Mutating an antibody Fv against a PC4 domain protein

The starting design was an antibody Fv with its heavy-chain loops modelled across the strands of the target, a transcriptional coactivator p15 (PC4) C-terminal domain-containing protein from Gemmatimonas sp. SG8_17. All structures and outcomes here were computed, and none was checked by experiment.

Target: MPDDEIVVGSFPKNNREEVRVSLSKFKGYDLLGVRQWFRNEADEPRPSKSGITIRVDLLPELLELIEKAKAIAVEEGILELDEG

Starting design: VH: QVQLQESGPGLVKPSETLSLTCTVSGGSVDDSNYSWGWIRQPPGKGLEWIGSIFLLGLPSYNPSLKSRVTISVDTSKNQFSLKMNSMTAADTAVYYCARSAIDFNVPGSKSPYDYIDYWGQGTLVTVSS VL: QSALTQPPSVSGAPGQRVAISCTGSSANIGAGEFVHWYQQLPRTAPKLLIYGNSNRASGVPDRFSGSQSGTSASLVITGLQPEDEADYFCQSLDSSLVADVFGTGTKVTVL

Predicted starting complex, target first:
């Protein structure tokens, strides 16, 4: 992994917060972060303490479970994928 | 407010294993925004980082000590621990436990870093026969 | 032996300015790793003073300031006070060792 953080992407949680997905290195470990970010009083983006951090090598397992959760949510009628 | 308190024996015989425990109050050892570490200071000398543990199971150790050091976490007691094998007189020091805050930087390429924001009061460990 | 070198001692009269250097290498400060500073009063545990090169910890007076340039960092105390008499340690990650390293320590004496 590069020494610099890679911001993979983000999406709004609400008008003032976003969820950001990142890849980084900390103390020799390659990490995936999924973290809530907010803007402080100086209008600077700052990470919150709300988030998860896991080793990147666990990413395939996380992805598999997220895909399964999506499939179950569709089957149970909780999530609708197409609006049109 | 977070408080850290070291406990363990103050005297260890040469070649034996040091075992220290740090009890955390006012916070949680399973909080992924922090790492938990040990630092030592021989009497009248400087500070030496021993190691830390992150995410309950991701240790980092000082390479000069790595072969004989283990740091672990006990979430049920809200504690983390240091074991150091094969103690010698050179290991006589005050041992501090510590919490480090992890700063997840602003976008623009910097990796996370940590810094010690709370120290225990320290416990003297003497290695003597 | 430490990867970060500090002067063993500095001194000043009350009200004066003192500076403490922390000299590293391309493996730590020169690699862009942040520098943190700790104050250790006599017979006490260290406490955080400065983190991330220049951010003061909560409750630290603004007469303490930190900076970094190249492979070195500096802690400056202006308006030196008797209670500033302590040992001061810098700290950085060493990226080649993948380990935190402390500076050799500086004793500040107030005359």
């Amino acid at each position: 992994m590069p020494d610099d953080e890679i911001v993979v992407g983000s999406f709004p949680k609400n008008n003032r917060e976003e969820v950001r997905v990142s890849l980084s290195k900390f103390k020799g470990y390659d990490l995936l972060g999924v973290r809530q970010w907010f803007r402080n009083e100086a209008d600077e983006p700052r990470p919150s303490k709300s988030g998860i951090t896991i080793r990147v090598d666990l990413l395939p397992e996380l992805l598999e479970l997220i895909e399964k959760a999506k499939a179950i949510a569709v089957e149970e009628g909780i999530l609708e994928l197409d609006e049109g | 407010q977070v408080q850290l308190q070291e406990s363990g024996p103050g005297l260890v015989k040469p070649s034996e294993t040091l075992s220290l425990t740090c009890t955390v109050s006012g916070g949680s050892v399973d909080d992924s925004n922090y790492s938990w570490g040990w630092i030592r200071q021989p009497p009248g000398k400087g500070l030496e980082w021993i190691g830390s543990i992150f995410l309950l199971g991701l240790p980092s150790y000082n390479p000069s000590l790595k072969s004989r050091v283990t740091i672990s976490v006990d979430t049920s007691k809200n504690q983390f621990s240091l074991k150091m094998n094969s103690m010698t007189a050179a290991d006589t020091a005050v041992y501090y436990c510590a919490r480090s805050a992890i700063d997840f930087n602003v976008p623009g390429s910097k990796s996370p870093y940590d810094y010690i924001d709370y120290w225990g009061q320290g416990t003297l460990v003497t290695v003597s026969s | 032996q430490s990867a970060l070198t500090q002067p063993p001692s500095v001194s000043g009269a009350p009200g004066q300015r003192v500076a403490i250097s922390c000299t590293g290498s391309s493996a730590n400060i020169g690699a862009g790793e942040f520098v943190h500073w700790y104050q250790q009063l006599p017979r006490t545990a260290p406490k955080l003073l400065i983190y991330g090169n220049s951010n003061r910890a909560s409750g630290v007076p603004d007469r303490f300031s930190g900076s970094q340039s190249g492979t070195s960092a500096s802690l400056v105390i202006t308006g030196l006070q008797p209670e500033d008499e302590a040992d001061y340690f810098c700290q950085s990650l060493d990226s080649s060792l993948v380990a935190d390293v402390f500076g050799t320590g500086t004793k500040v004496t107030v005359l």

H: and L: mark the antibody's heavy and light chains, and residues without a prefix belong to the target. Numbering is sequential along each chain, not an antibody scheme.

H:Phe54, H:Ile102 and H:Asp114 lay against Phe26, while H:Asp114 and L:Asp100 formed salt bridges with Lys27. CDR-H1 held Lys49, CDR-H2 met Tyr29, and CDR-H3 reached from Arg35 to the target's N-terminal end.

The first mutant was H:Y113L, at a CDR-H3 tyrosine that only grazed Phe26. After this mutation, predicted affinity was about the same, so the starting design stayed. The leucine made no steady contact, and nearby loop residues traded some partners. The ring apparently contributed little.

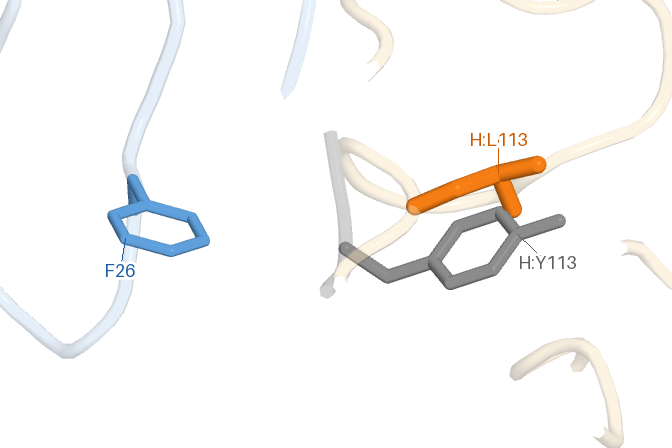
H:Y113L near Phe26, with the old side chain in gray, the new one in orange and the target in blue. Each close-up shows one of several predicted models, with close polar atoms joined by dashes; the text follows the consensus of the predictions, so the two can differ.

H:S52I replaced a CDR-H2 serine that just brushed Lys27. Predicted binding improved, and this became the best design so far. The isoleucine packed against Lys27, while H:Phe54 gained contact with Tyr29 and H:Asn105 with Arg46. Lysine has a long hydrocarbon stem beneath its charge, which the larger, nonpolar side chain probably covered better.

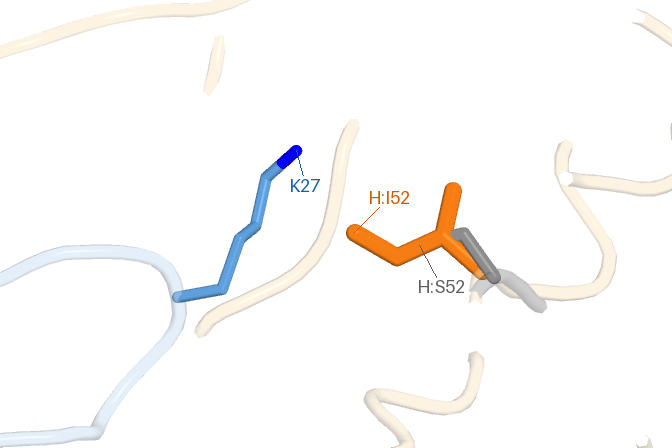
H:S52I beside Lys27.

H:Y34R/H:Y113L/L:L93Y changed a tyrosine hydrogen-bonded to Lys49, the tyrosine grazing Phe26, and a leucine resting on Lys27. The combination was predicted to be detrimental and was dropped. L:Tyr93 still touched Lys27, but neither H:Arg34 nor H:Leu113 held a steady contact, and H:Asn33 lost Lys49 too. Putting a positive charge near that lysine may have been the trouble, though H:Y34R was never tested alone.

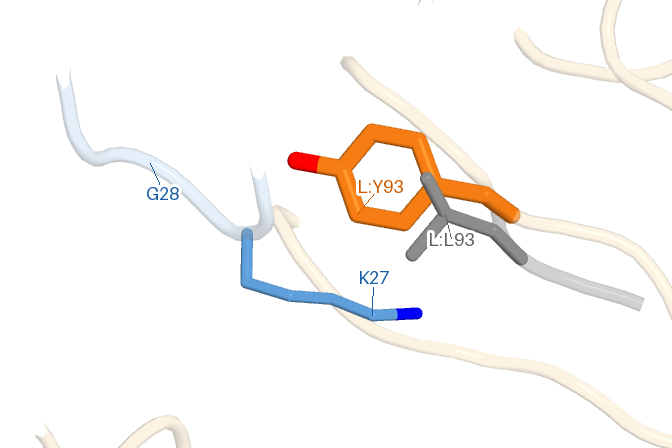
The L:L93Y part of the mutant, with Lys27 and Gly28.

L:L93Y was then tried by itself, again replacing the CDR-L3 leucine on Lys27. Predicted affinity held roughly steady, and the mutation was not kept. Tyrosine packed on the same lysine, although a few heavy-chain contacts were lost. Either side chain seemed adequate, which pointed to the heavy-chain changes in the preceding mutant.

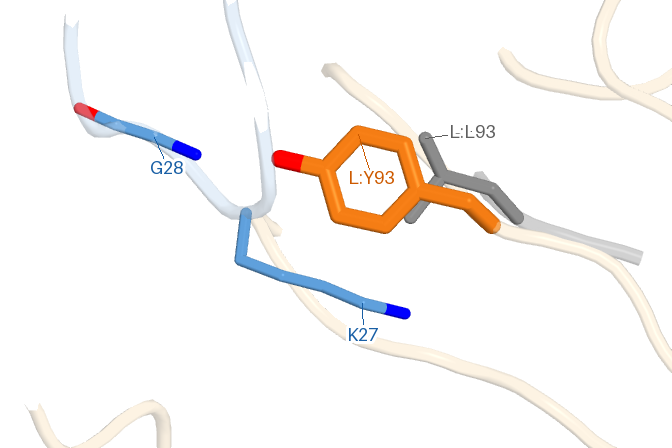
L:L93Y with Lys27 and Gly28.

H:D114L removed the aspartate that lay against Phe26 and paired with Lys27. Relative to the best design so far, predicted affinity fell sharply. The complex could not be modelled with confidence, so no new contacts could be assigned. Leucine is similar in size to aspartate but uncharged, suggesting that the salt bridge was an anchor.

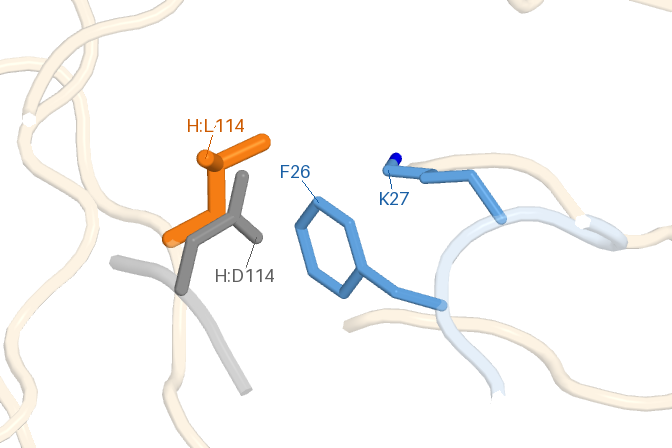
H:D114L with Phe26 and Lys27.

H:P112L changed a CDR-H3 proline sitting against Ser24. After the swap, predicted affinity was higher, and the mutation joined H:S52I in the best design so far. Leucine touched both Ser24 and Phe26 and made a backbone-to-backbone hydrogen bond with Lys25. H:Ser111 also met Lys25, while hydrogen bonds to Asp3 and Glu5 were lost. Proline has no backbone NH, so replacing it plausibly helped the loop pair with the target strand, besides adding nonpolar contact.

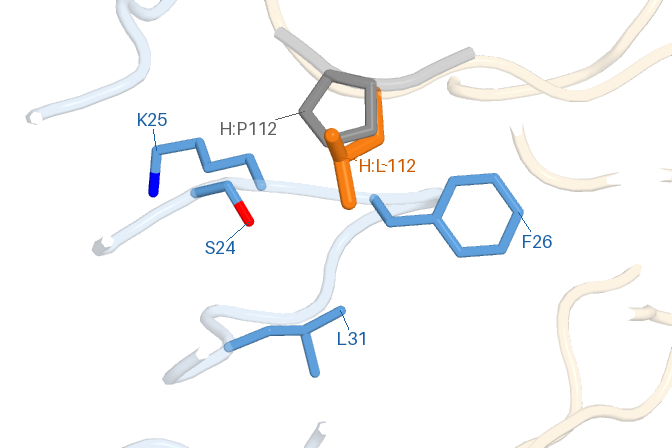
H:P112L with Ser24, Lys25, Phe26 and Leu31.

L:S96K altered a CDR-L3 serine with no steady target contact. Predicted binding held at about the same level, and the mutation was left out. The lysine found no partner either, so its charge probably had nothing to act on.

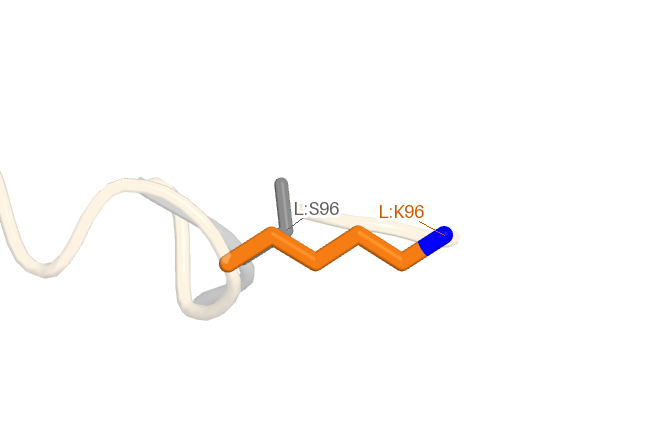
L:S96K, with no target residue near enough to draw.

H:V106T replaced a valine lying against Glu5. The predicted effect was negligible, so valine stayed. Threonine, nearly the same shape, hydrogen-bonded to Glu5 instead. A new hydrogen bond need not be a gain, since both partners must give up water to form it.

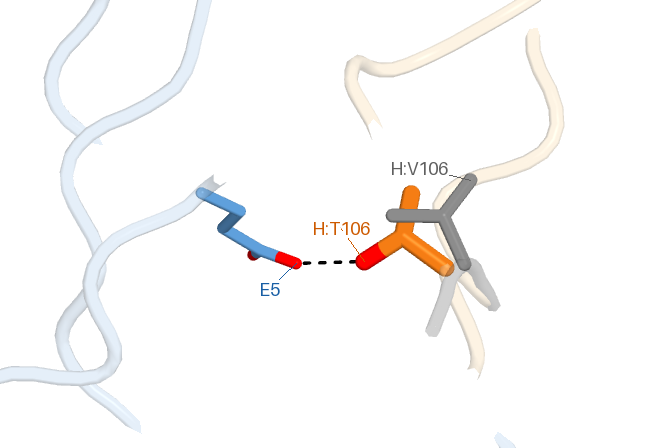
H:V106T beside Glu5.

H:P59T changed a CDR-H2 proline whose backbone hydrogen-bonded to Tyr29. Predicted affinity hardly moved, and the mutation was set aside. Threonine kept that bond, though H:Phe54 lost contact with Leu31. A main-chain interaction can survive a change of side chain, which likely explains the tolerance.

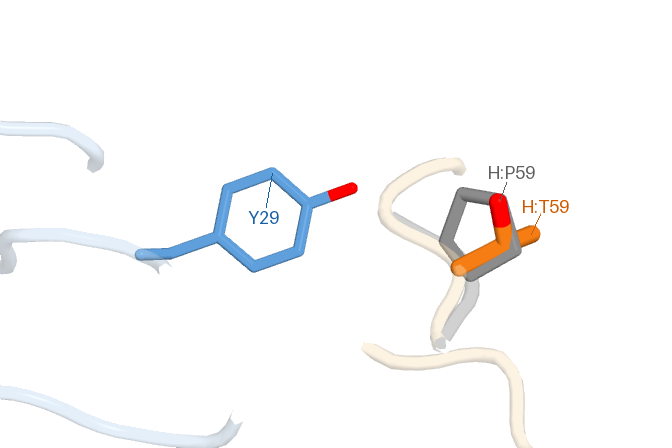
H:P59T beside Tyr29.

H:N33Y replaced a CDR-H1 asparagine that by now hydrogen-bonded to Arg35 and to the backbone of Lys49, while also packing on that lysine. For this mutant, predicted affinity fell, so asparagine stayed. Tyrosine kept the packing but neither hydrogen bond. A small amide can donate and accept at once, and the bulky ring apparently could not serve both partners.

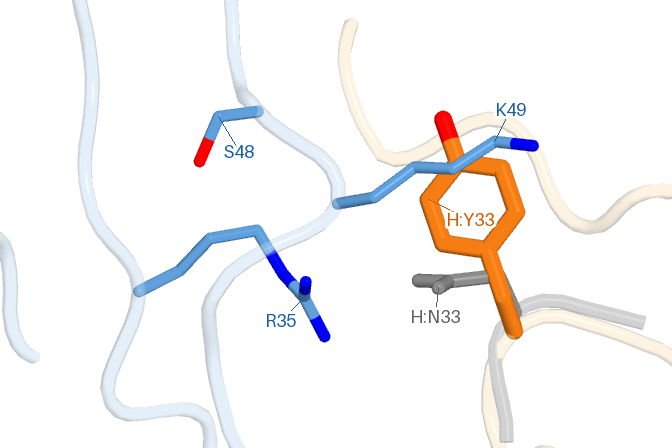
H:N33Y with Arg35, Ser48 and Lys49.

H:F104T removed a CDR-H3 ring that rested on Arg35 and Pro47. Afterwards, predicted affinity was far lower, and the mutant was discarded. Threonine only skimmed Trp37 and Pro47, and several contacts with Lys49 and Lys25 disappeared. Aromatic faces pack well against arginine and proline, and this one may also have steadied the neighboring loops.

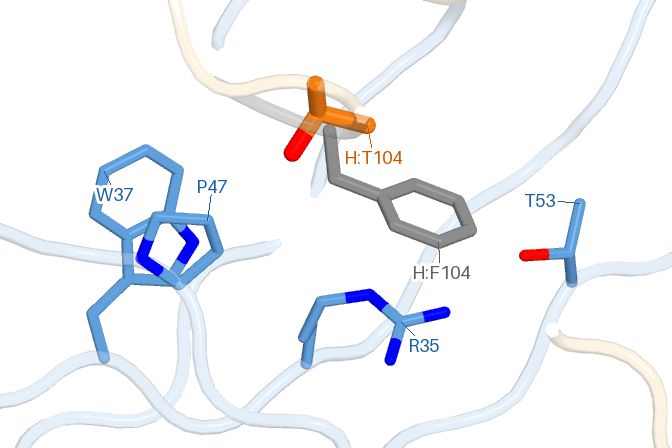
H:F104T with Arg35, Trp37, Pro47 and Thr53.

H:L55T shortened a CDR-H2 leucine touching Thr53. Predicted binding was essentially unchanged, and leucine was retained. Threonine had no steady contact, and H:Ser60 came away from Lys27, so both contacts seemed dispensable.

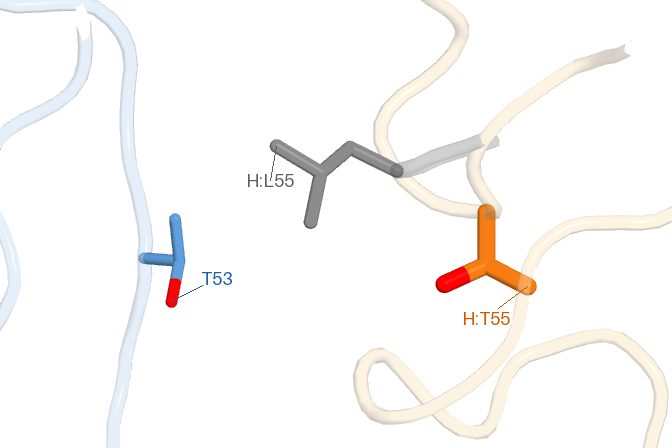
H:L55T beside Thr53.

H:N105F/L:E33Q/L:L93Y changed an asparagine against Pro47, a glutamate without steady target contact, and the leucine on Lys27. The combination was predicted to be beneficial, and all three mutations entered the best design so far. H:Phe105 spread across Trp37, Arg46 and Pro47. L:Gln33 made no steady contact, and L:Tyr93 packed on Lys27 as H:Ser60 and L:Val98 drew back from it. The new phenylalanine is a plausible source of the gain, but no mutant isolated it.

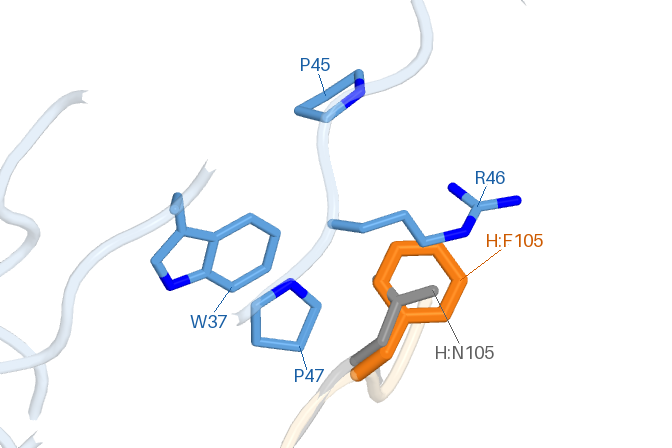
The H:N105F part of the mutant, with Trp37, Pro45, Arg46 and Pro47.

H:F104N/H:S109N/H:Y113N replaced the ring on Arg35 and Pro47, a serine touching Asp3 and Glu5 with backbone bonds to Asp4 and Glu5, and the tyrosine grazing Phe26. Predicted affinity decreased steeply, and none was kept. H:Asn104 hydrogen-bonded to Glu5 instead, as did the backbone of H:Lys110. H:Asn109 had no steady contact, and H:Asn113 still only brushed Phe26. Losing the H:Phe104 ring fitted the earlier threonine result, though the other changes may have added to the cost.

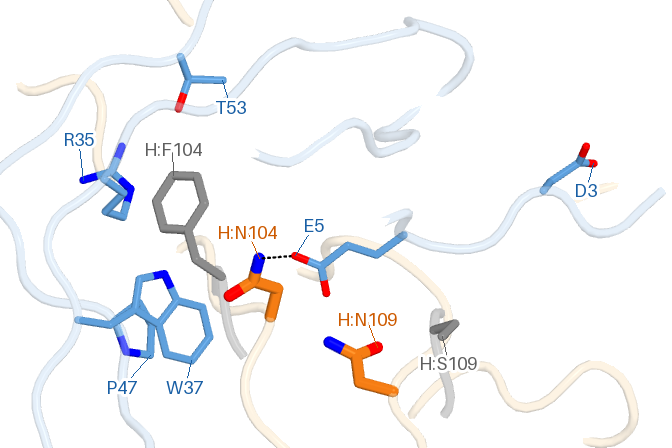
H:F104N and H:S109N with Asp3, Glu5, Arg35, Trp37, Pro47 and Thr53.

H:N33D/H:P59T/L:Y93L changed the asparagine linking Arg35 and Lys49, the proline bonded to Tyr29, and the tyrosine on Lys27. For this mutant, predicted affinity fell far below that of the best design so far, which stood. H:Asp33 formed a salt bridge with Arg35 but let go of Lys49, while the other two positions kept their contacts. Their swaps had mattered little in earlier designs, so suspicion fell on the aspartate, whose side chain cannot donate a hydrogen bond to a backbone carbonyl.

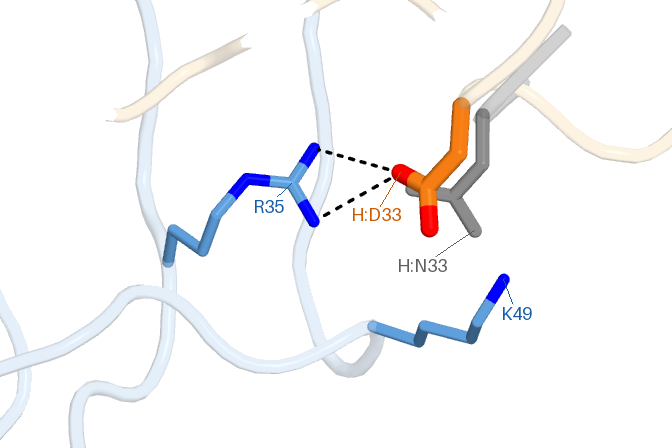
The H:N33D part of the mutant, with Arg35 and Lys49.

H:N33S/H:L112S/L:V98T replaced the same asparagine, the leucine lying along Ser24 to Phe26, and a valine just brushing Lys27 and Gly28. After these mutations, predicted affinity was much lower, and they were dropped. All three new residues made only glancing contact. The hydrogen bonds from H:33 and H:112 were gone, and H:Phe105 shifted from Arg46 and Pro47 to Glu5 and Val7. Serine has a backbone NH, so that alone evidently did not secure the pairing with Lys25, but the loss could not be assigned to one mutation.

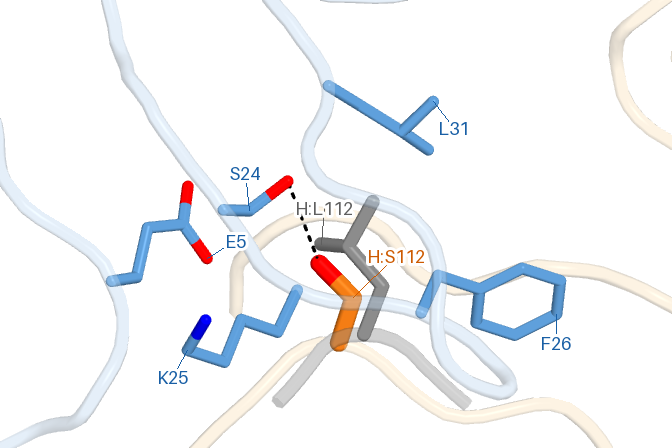
The H:L112S part of the mutant, with Glu5, Ser24, Lys25, Phe26 and Leu31.

The best design overall was H:S52I/H:N105F/H:P112L/L:E33Q/L:L93Y. It was predicted to bind far better than the starting design, with moderate confidence in the modelled interface.

Final design: VH: QVQLQESGPGLVKPSETLSLTCTVSGGSVDDSNYSWGWIRQPPGKGLEWIGIIFLLGLPSYNPSLKSRVTISVDTSKNQFSLKMNSMTAADTAVYYCARSAIDFFVPGSKSLYDYIDYWGQGTLVTVSS VL: QSALTQPPSVSGAPGQRVAISCTGSSANIGAGQFVHWYQQLPRTAPKLLIYGNSNRASGVPDRFSGSQSGTSASLVITGLQPEDEADYFCQSYDSSLVADVFGTGTKVTVL

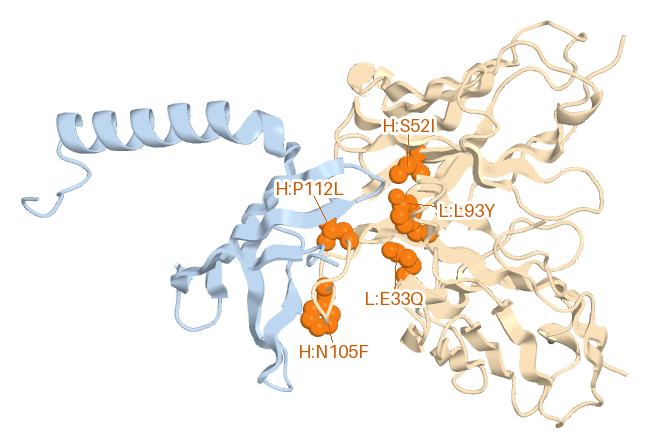
The final complex, with the target in pale blue, the antibody in pale orange and the changed side chains as orange spheres.

Against this target, the predictions favored surrounding Phe26 and the stem of Lys27 with nonpolar side chains, notably isoleucine at H:52 and leucine at H:112, while keeping aspartate at H:114 for the lysine's charge. They favored phenylalanine at H:104 against Arg35 and Pro47, and probably another at H:105 against Trp37, Arg46 and Pro47. Around Lys49, they preferred asparagine at H:33 and, less certainly, tyrosine at H:34. Positions H:55, H:59, H:106, H:113, L:93 and L:96 tolerated the single swaps tried. The changes to avoid were removing the H:114 charge, putting a small polar residue at H:104, and giving up the hydrogen bonds of H:Asn33, even in exchange for a salt bridge.